# Nanobody variants against Streptomyces UreD

The target was the urease accessory protein UreD from Streptomyces.

UreD sequence: MTEAHVGHTHLFPGVRVRVDGPTSLRPCGLRLRFADGEETTAEVLVSEAGEAALAVEAYTTRAGTRLPARTWTVREHGADDDGLTLRLGPPLP

Starting nanobody, numbered sequentially along the chain: QLQLVESGGGLVQAGGSMRLSCAASRNTYNDTMGWHRQAPGKQRELVAKIIMHFAAYADSVKGRFTISRDNTKNTVYLQMNSLKVEDTAVYYCAAYDRNTGRYYWGQGTQVTVSS

Modelled complex:
Amino acid sequence: MTEAHVGHTHLFPGVRVRVDGPTSLRPCGLRLRFADGEETTAEVLVSEAGEAALAVEAYTTRAGTRLPARTWTVREHGADDDGLTLRLGPPLP
Amino acid sequence: QLQLVESGGGLVQAGGSMRLSCAASRNTYNDTMGWHRQAPGKQRELVAKIIMHFAAYADSVKGRFTISRDNTKNTVYLQMNSLKVEDTAVYYCAAYDRNTGRYYWGQGTQVTVSS
Repeated sequence: MTEAHVGHTHLFPGVRVRVDGPTSLRPCGLRLRFADGEETTAEVLVSEAGEAALAVEAYTTRAGTRLPARTWTVREHGADDDGLTLRLGPPLP
Repeated sequence: QLQLVESGGGLVQAGGSMRLSCAASRNTYNDTMGWHRQAPGKQRELVAKIIMHFAAYADSVKGRFTISRDNTKNTVYLQMNSLKVEDTAVYYCAAYDRNTGRYYWGQGTQVTVSS
């Protein structure tokens, strides 16, 4: 499973998610690690039209806050030598 | 908590088409909905899945099968075209609740493709 990291304890519009490795934007499963060391499972989704989203399972922060499962739009993405960065937009309803 | 009712299976000739339906007892737009199949002597395998409007397929069915949904009926469909004898299996509707990690399964519907 591909590793991913976010520098915050939760997701919000505009946050950047760093996906490890030289990947293009393709459907894949992620182990998503937050700044407090907690993890959840996420999945990159790509529609037939090329729209991307990040489906994130529910998780509990180290401080005890339960965050529900949400699917986030991907507003933009970019790759470099070390991997892929996703910038999230608003969650889908 | 979540009930799934499959319909649409049966006997079809190779090259033919068939549509399966899976009616859910609640809105499942945010769940991972999917079709799995199990042929005699084989392990159950994912065929197709859908979250919201995002679909994904096993390589063996890409271009032949289409998963879709009608949210007004809480129903997910699998359109199977260009059927092959190797598509013969029991097809199961599944739902995965991403908040709880629970799977829910239908009872399965038999699809038999004859040559």

All structures and binding effects here are computed, not measured, and may be mistaken.

## CDR2 and the neighboring loops

The first variant made two swaps in the nanobody's CDR2, K49R and F54H. K49 had formed a salt bridge with UreD E43, while F54 had lain against UreD L45, V46, S47, E51, A53 and L92. The calculation strongly disfavored the pair relative to the starting design, which remained the baseline. No reliable binding pose emerged. Since arginine keeps the positive charge, the smaller, more polar ring at 54 was the likelier culprit, though the swaps were not separated.

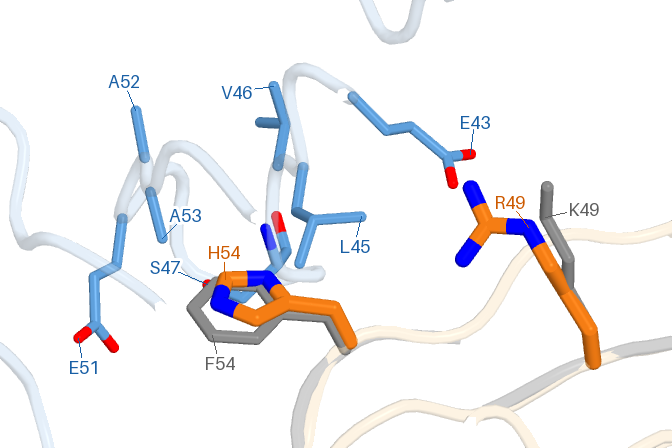
F54H and K49R laid onto the baseline pose, with old side chains gray, new ones orange, and UreD residues including E43, L45 and E51 blue. Dashes in these pictures mark polar contacts in a single prediction; the text goes by what most predictions agree on, which may be fewer bonds.

Next came I51L, M52D and H53K, again in CDR2. I51 had touched UreD L45, M52 had rested on UreD T71 and L92, and H53 had hydrogen-bonded to UreD E51. Predicted affinity decreased. K53 made a salt bridge with UreD E51, but L51 only grazed the target's T71, D52 kept just the L92 contact, and CDR3 lost some of its hold. Putting a carboxylate against a leucine may have cost more than the salt bridge returned.

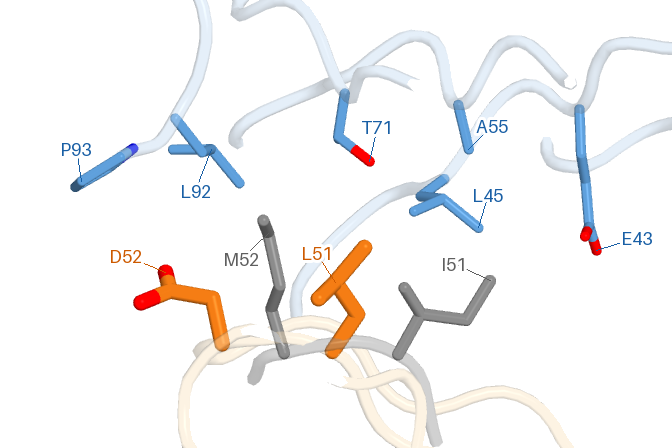
I51L and M52D beside UreD L45, T71 and L92.

Y29F in CDR1 was paired with N99L in CDR3. Y29 had only brushed UreD P93, whereas N99 had sat against UreD A69, hydrogen-bonding to that residue's backbone and, through its own backbone, to UreD R66. By the model, this variant was much less likely to bind. It could not be placed with confidence, perhaps because a leucine side chain cannot replace asparagine's hydrogen bonding.

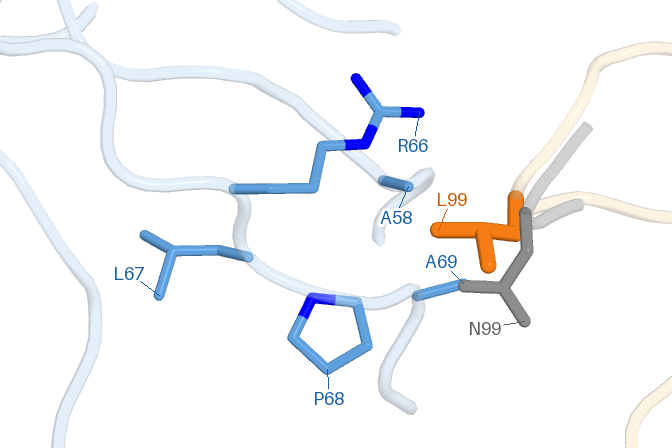
N99L laid onto the baseline pose near UreD R66, P68 and A69.

Another variant combined N30D in CDR1 with H53R. N30 had been at the fringe of UreD P93, and H53 had supplied the hydrogen bond to UreD E51. The calculation disfavored it. D30 stayed peripheral, R53 formed a salt bridge with UreD E51, and the nanobody's N99 no longer nestled against UreD A69. An exposed charge pair may gain little when both partners are already well hydrated.

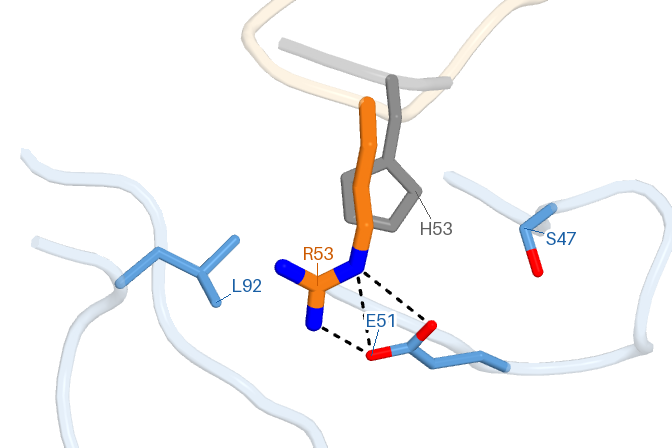
H53R with UreD S47, E51 and L92.

## CDR3 and the surface around UreD E57

Y96N, R98K and N99G all fell in CDR3. Y96 had leaned on UreD E57 and hydrogen-bonded to it. R98 had touched UreD E57 and A69 and bonded to the target's T71 and the backbones of V56 and A58, while N99 had held UreD R66 and A69. Predicted affinity dropped sharply, and the model found no dependable pose. Lysine cannot reproduce arginine's spread of hydrogen-bond donors, and the other swaps shortened or removed side chains, so the polar network probably came apart.

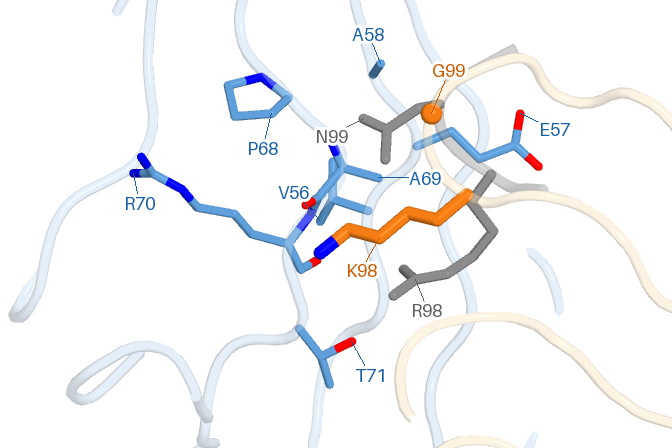
R98K and N99G laid onto the baseline pose near UreD V56, E57, A69 and T71.

I51M and N99Y changed the residue touching UreD L45 and the one bonded to UreD R66 and A69. This variant was heavily disfavored by the calculation, with no convincing bound arrangement. A bulky tyrosine may fit poorly where a small amide had approached the target backbone, although the methionine could also have contributed.

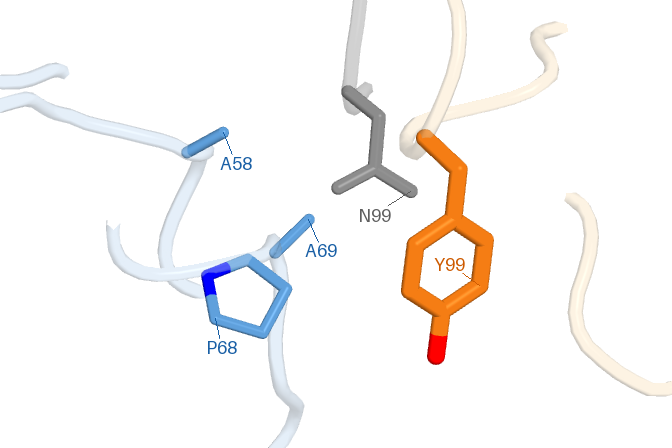
N99Y beside UreD A58, P68 and A69.

T32F in CDR1 came with Y96L and T100I in CDR3. Neither threonine had made a lasting target contact, and Y96 had bonded to UreD E57. The model rated this variant more likely to bind, and it became the baseline. F32 now lay across UreD E43, L45 and A55, while L96 only skimmed UreD E57 and I100 made no consistent contact. The added aromatic packing plausibly outweighed the lost hydrogen bond, but no swap was tested alone.

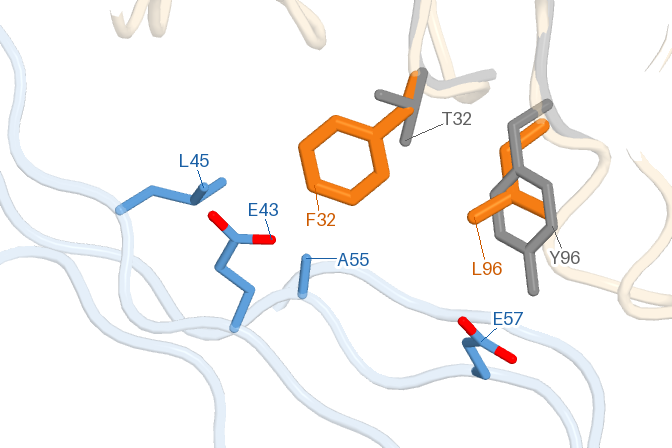
T32F and Y96L with UreD E43, L45, A55 and E57.

## The strand carrying UreD E43 and L45

The next swaps were I51L and A55T in CDR2. I51 had rested on UreD L45, and the nanobody's A55 had lacked a stable partner. Predicted affinity increased greatly, and both were carried into the baseline. L51 still met UreD L45, and T55 lightly touched UreD V46. These modest contact changes did not explain so large a gain. I51L had also appeared in a disfavored variant, which shows why a swap cannot be judged from one combination.

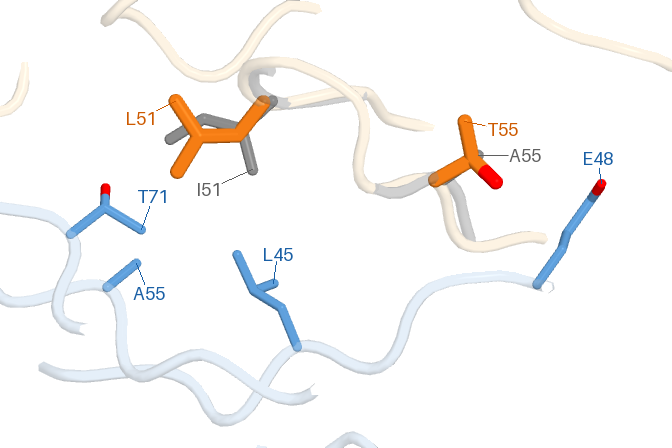
The nanobody swaps I51L and A55T near UreD L45, E48, A55 and T71.

K49F and L96F replaced the lysine paired with UreD E43 and the leucine that skimmed UreD E57. Binding became far less likely, by the model. F49 settled on UreD L45 and F96 on UreD E57, which also gained a salt bridge from the nanobody's R98. However, the bridge to UreD E43 was gone, and F32 lost the target's L45 and A55. The ring at 49 may have competed with F32 while leaving an acid without its partner.

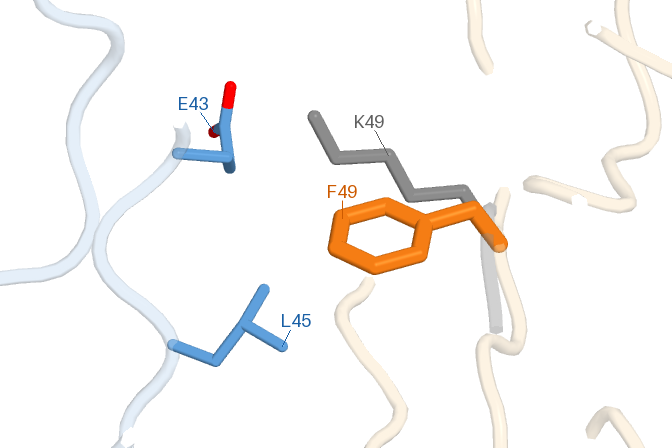
K49F beside UreD E43 and L45.

F32V, L51Y and F54K altered three residues that had all touched UreD L45, with F32 also reaching UreD E43 and A55, and F54 extending as far as UreD L92. The calculation came out strongly against this variant and produced no trustworthy pose. Shrinking one side chain, enlarging another and charging the third probably disrupted the nonpolar cluster around the target's leucine.

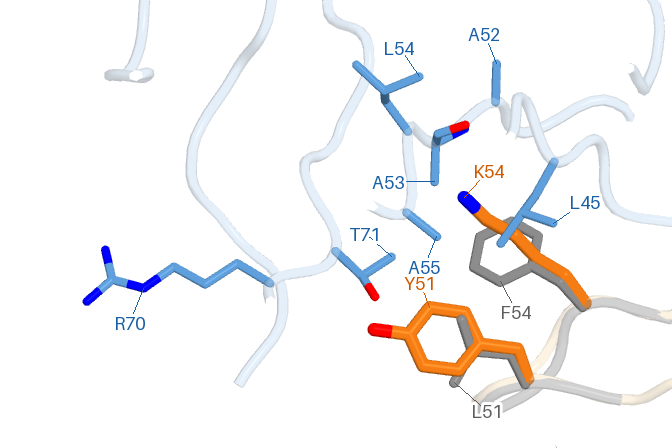
F54K and L51Y laid onto the baseline pose near UreD L45, A53, A55 and T71.

M52Y was tried with the reversion T55A. M52 had contacted UreD T71 and L92, and T55 had brushed UreD V46. Predicted affinity fell. Y52 kept both partners and added a hydrogen bond to the backbone of UreD P93, while the alanine lost touch with the target. Elsewhere, F32 lost UreD E43, F54 lost UreD L92, and R98 traded its backbone bond to UreD A58 for a salt bridge with UreD E57. The larger ring may have shifted the interface, or the threonine may have mattered more than its light contact suggested.

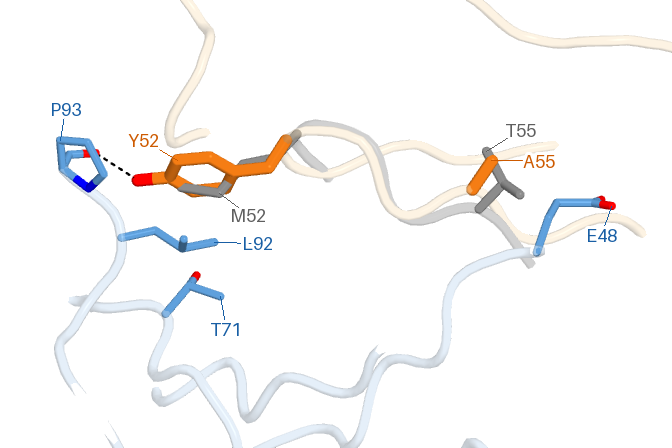
M52Y and T55A with UreD E48, T71, L92 and P93.

## Around UreD E51 and the A58 and A69 loops

H53Y, L96H and G101K went in together. H53 had hydrogen-bonded to UreD E51, while L96 and G101 had made only glancing contact with UreD E57. The calculation favored this variant, and all three swaps joined the baseline. Y53 kept the hydrogen bond and also lay against UreD E51 and L92. H96 bonded to UreD E57, and K101 ran along that glutamate and bonded to the backbone of UreD A58. Each seemed to suit these partly polar edges, so the credit could not be assigned to one.

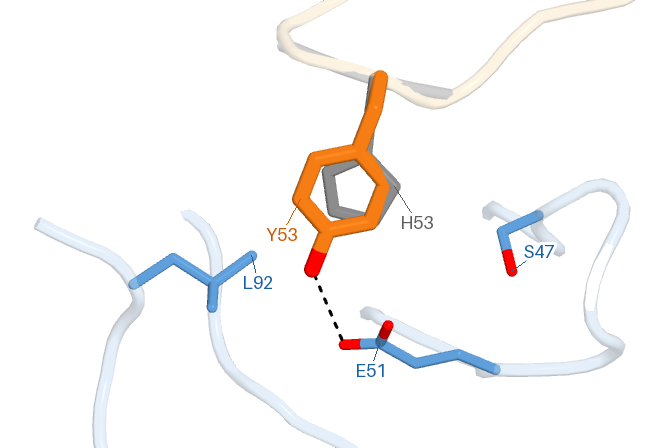
H53Y beside UreD S47, E51 and L92.

F54Q and N99M replaced the ring spanning UreD L45, A53 and L92 and the asparagine bonded to UreD R66 and A69. A large decrease in predicted affinity followed, and the model could not settle on a pose. The chemistry was probably mismatched at both sites, with an amide on a largely nonpolar patch and a nonpolar chain facing the target backbone.

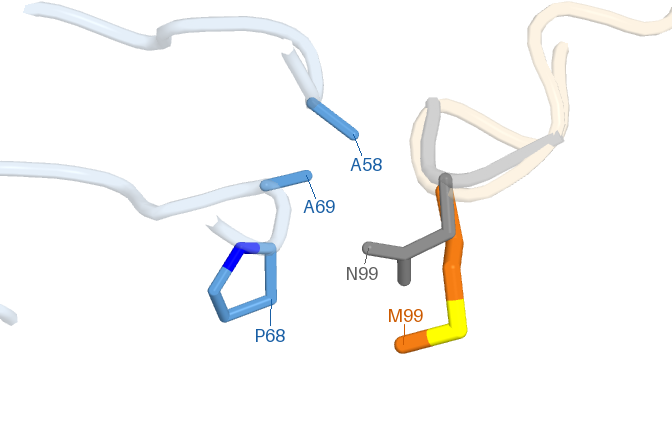
N99M laid onto the baseline pose near UreD A58, P68 and A69.

## CDR2 across the UreD strands

L51V and F54L put smaller hydrophobic residues at two positions that had contacted UreD L45, with F54 also covering the surrounding patch. The model judged binding much less likely. V51 only grazed UreD L45 and T71, L54 retained only the L45 contact, and the neighboring Y53 lost its hold on UreD E51. Hydrophobicity alone was apparently insufficient without the size to span this surface.

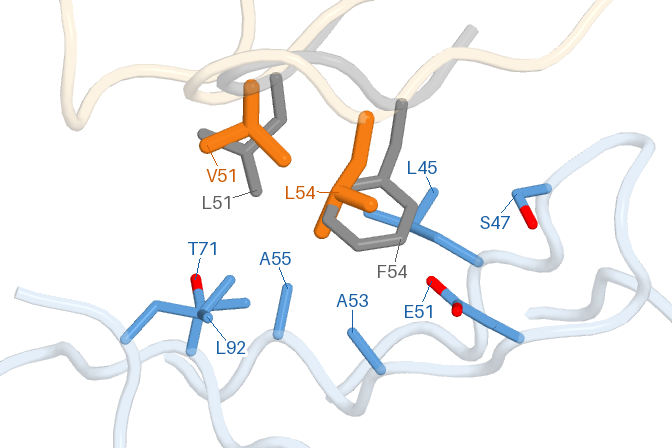
F54L and L51V with UreD L45, S47, E51, A53 and L92.

K49H, L51V and T55N changed the residues that had respectively paired with UreD E43, rested on UreD L45, and brushed UreD V46 and E48. This combination was disfavored by the calculation. V51 and N55 kept much the same contacts, but H49 hardly reached UreD E43. Losing the salt bridge was the simplest explanation, since histidine is shorter than lysine and mostly uncharged.

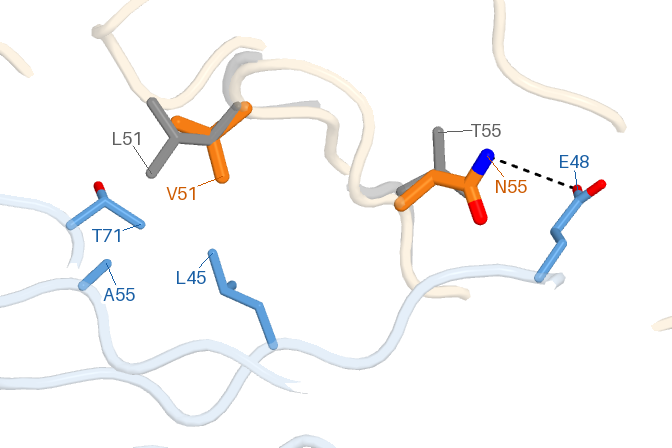
L51V and T55N near UreD L45, E48, A55 and T71.

In the variant with K49Y, L51N and Y53K, the old residues had engaged UreD E43, L45, and E51 plus L92, respectively. Predicted affinity decreased steeply. Y49 hydrogen-bonded to UreD E43 and touched UreD L45, N51 made only faint contacts, and K53 formed a salt bridge with UreD E51, which F54 no longer reached. New contacts from the nanobody's A56 to UreD P27, and from R98 to UreD A55, did not compensate. Poorer packing at 51 and 53 and the missing charge at 49 were plausible causes.

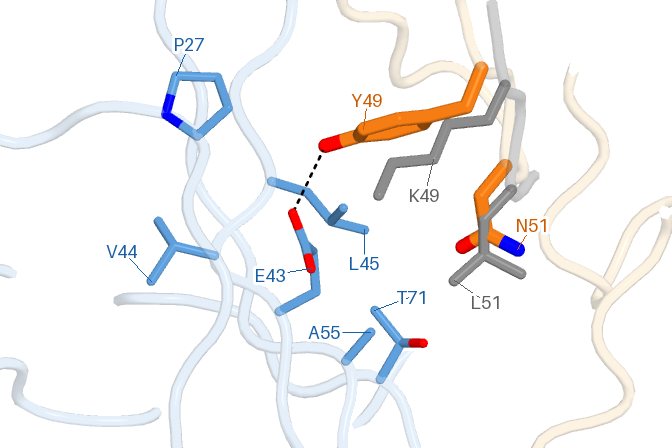
K49Y and L51N with UreD P27, E43, L45 and T71.

F32T, Y53R and N99S involved all three CDRs. F32 had covered UreD E43, L45 and A55, Y53 had met UreD E51 and L92, and N99 had bonded to UreD R66 and A69. The calculation strongly disfavored the variant. R53 lay against UreD E51 and formed a salt bridge, but T32 and S99 scarcely reached the target. CDR2 gained contacts with UreD P27, V46 and A52, which apparently could not offset the lost aromatic packing and CDR3 hydrogen bonds.

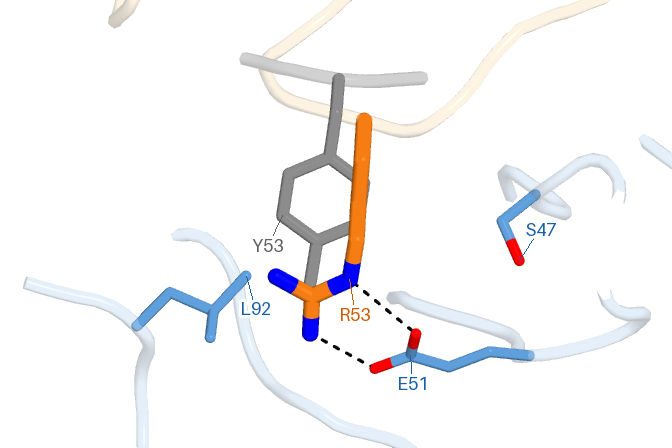
Y53R beside UreD S47, E51 and L92.

## The whole interface

The best design overall carried T32F, I51L, H53Y, A55T, Y96H, T100I and G101K. The calculation favored it strongly over the start and modelled its interface with confidence.

Final nanobody: QLQLVESGGGLVQAGGSMRLSCAASRNTYNDFMGWHRQAPGKQRELVAKILMYFTAYADSVKGRFTISRDNTKNTVYLQMNSLKVEDTAVYYCAAHDRNIKRYYWGQGTQVTVSS

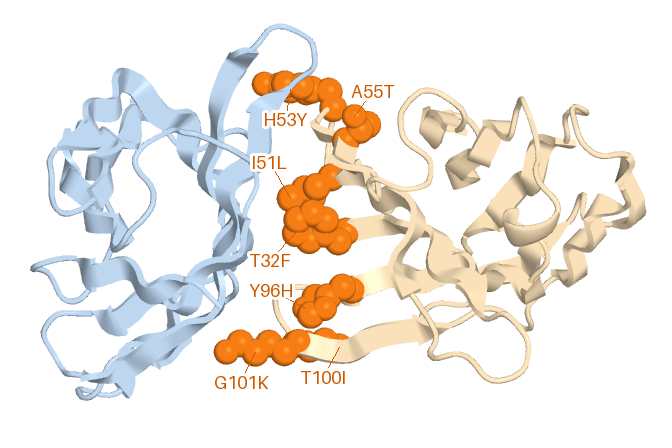
The final complex, with UreD pale blue, the nanobody pale orange, and side chains that differ from the start as orange spheres.

The predictions favored a nonpolar cluster around UreD L45, built from the nanobody's F32, L51 and F54, with M52 alongside on UreD T71 and L92. Around it, they favored a suitable partner for each target glutamate: lysine at 49 for E43, a hydrogen-bonding aromatic at 53 for E51, and H96 with K101 for E57. In CDR3, they favored keeping the arginine at 98 and the small amide at 99, both bonded to the target backbone.

The swaps to avoid, by the model, were smaller or polar replacements for F32 or F54, polar residues at 51, lysine or arginine at 53, and the replacements tried for K49, M52, R98 and N99. Because swaps always came in groups, these preferences are inferences. Across the series, a new salt bridge did not rescue predicted affinity when packing or backbone hydrogen bonds were lost elsewhere.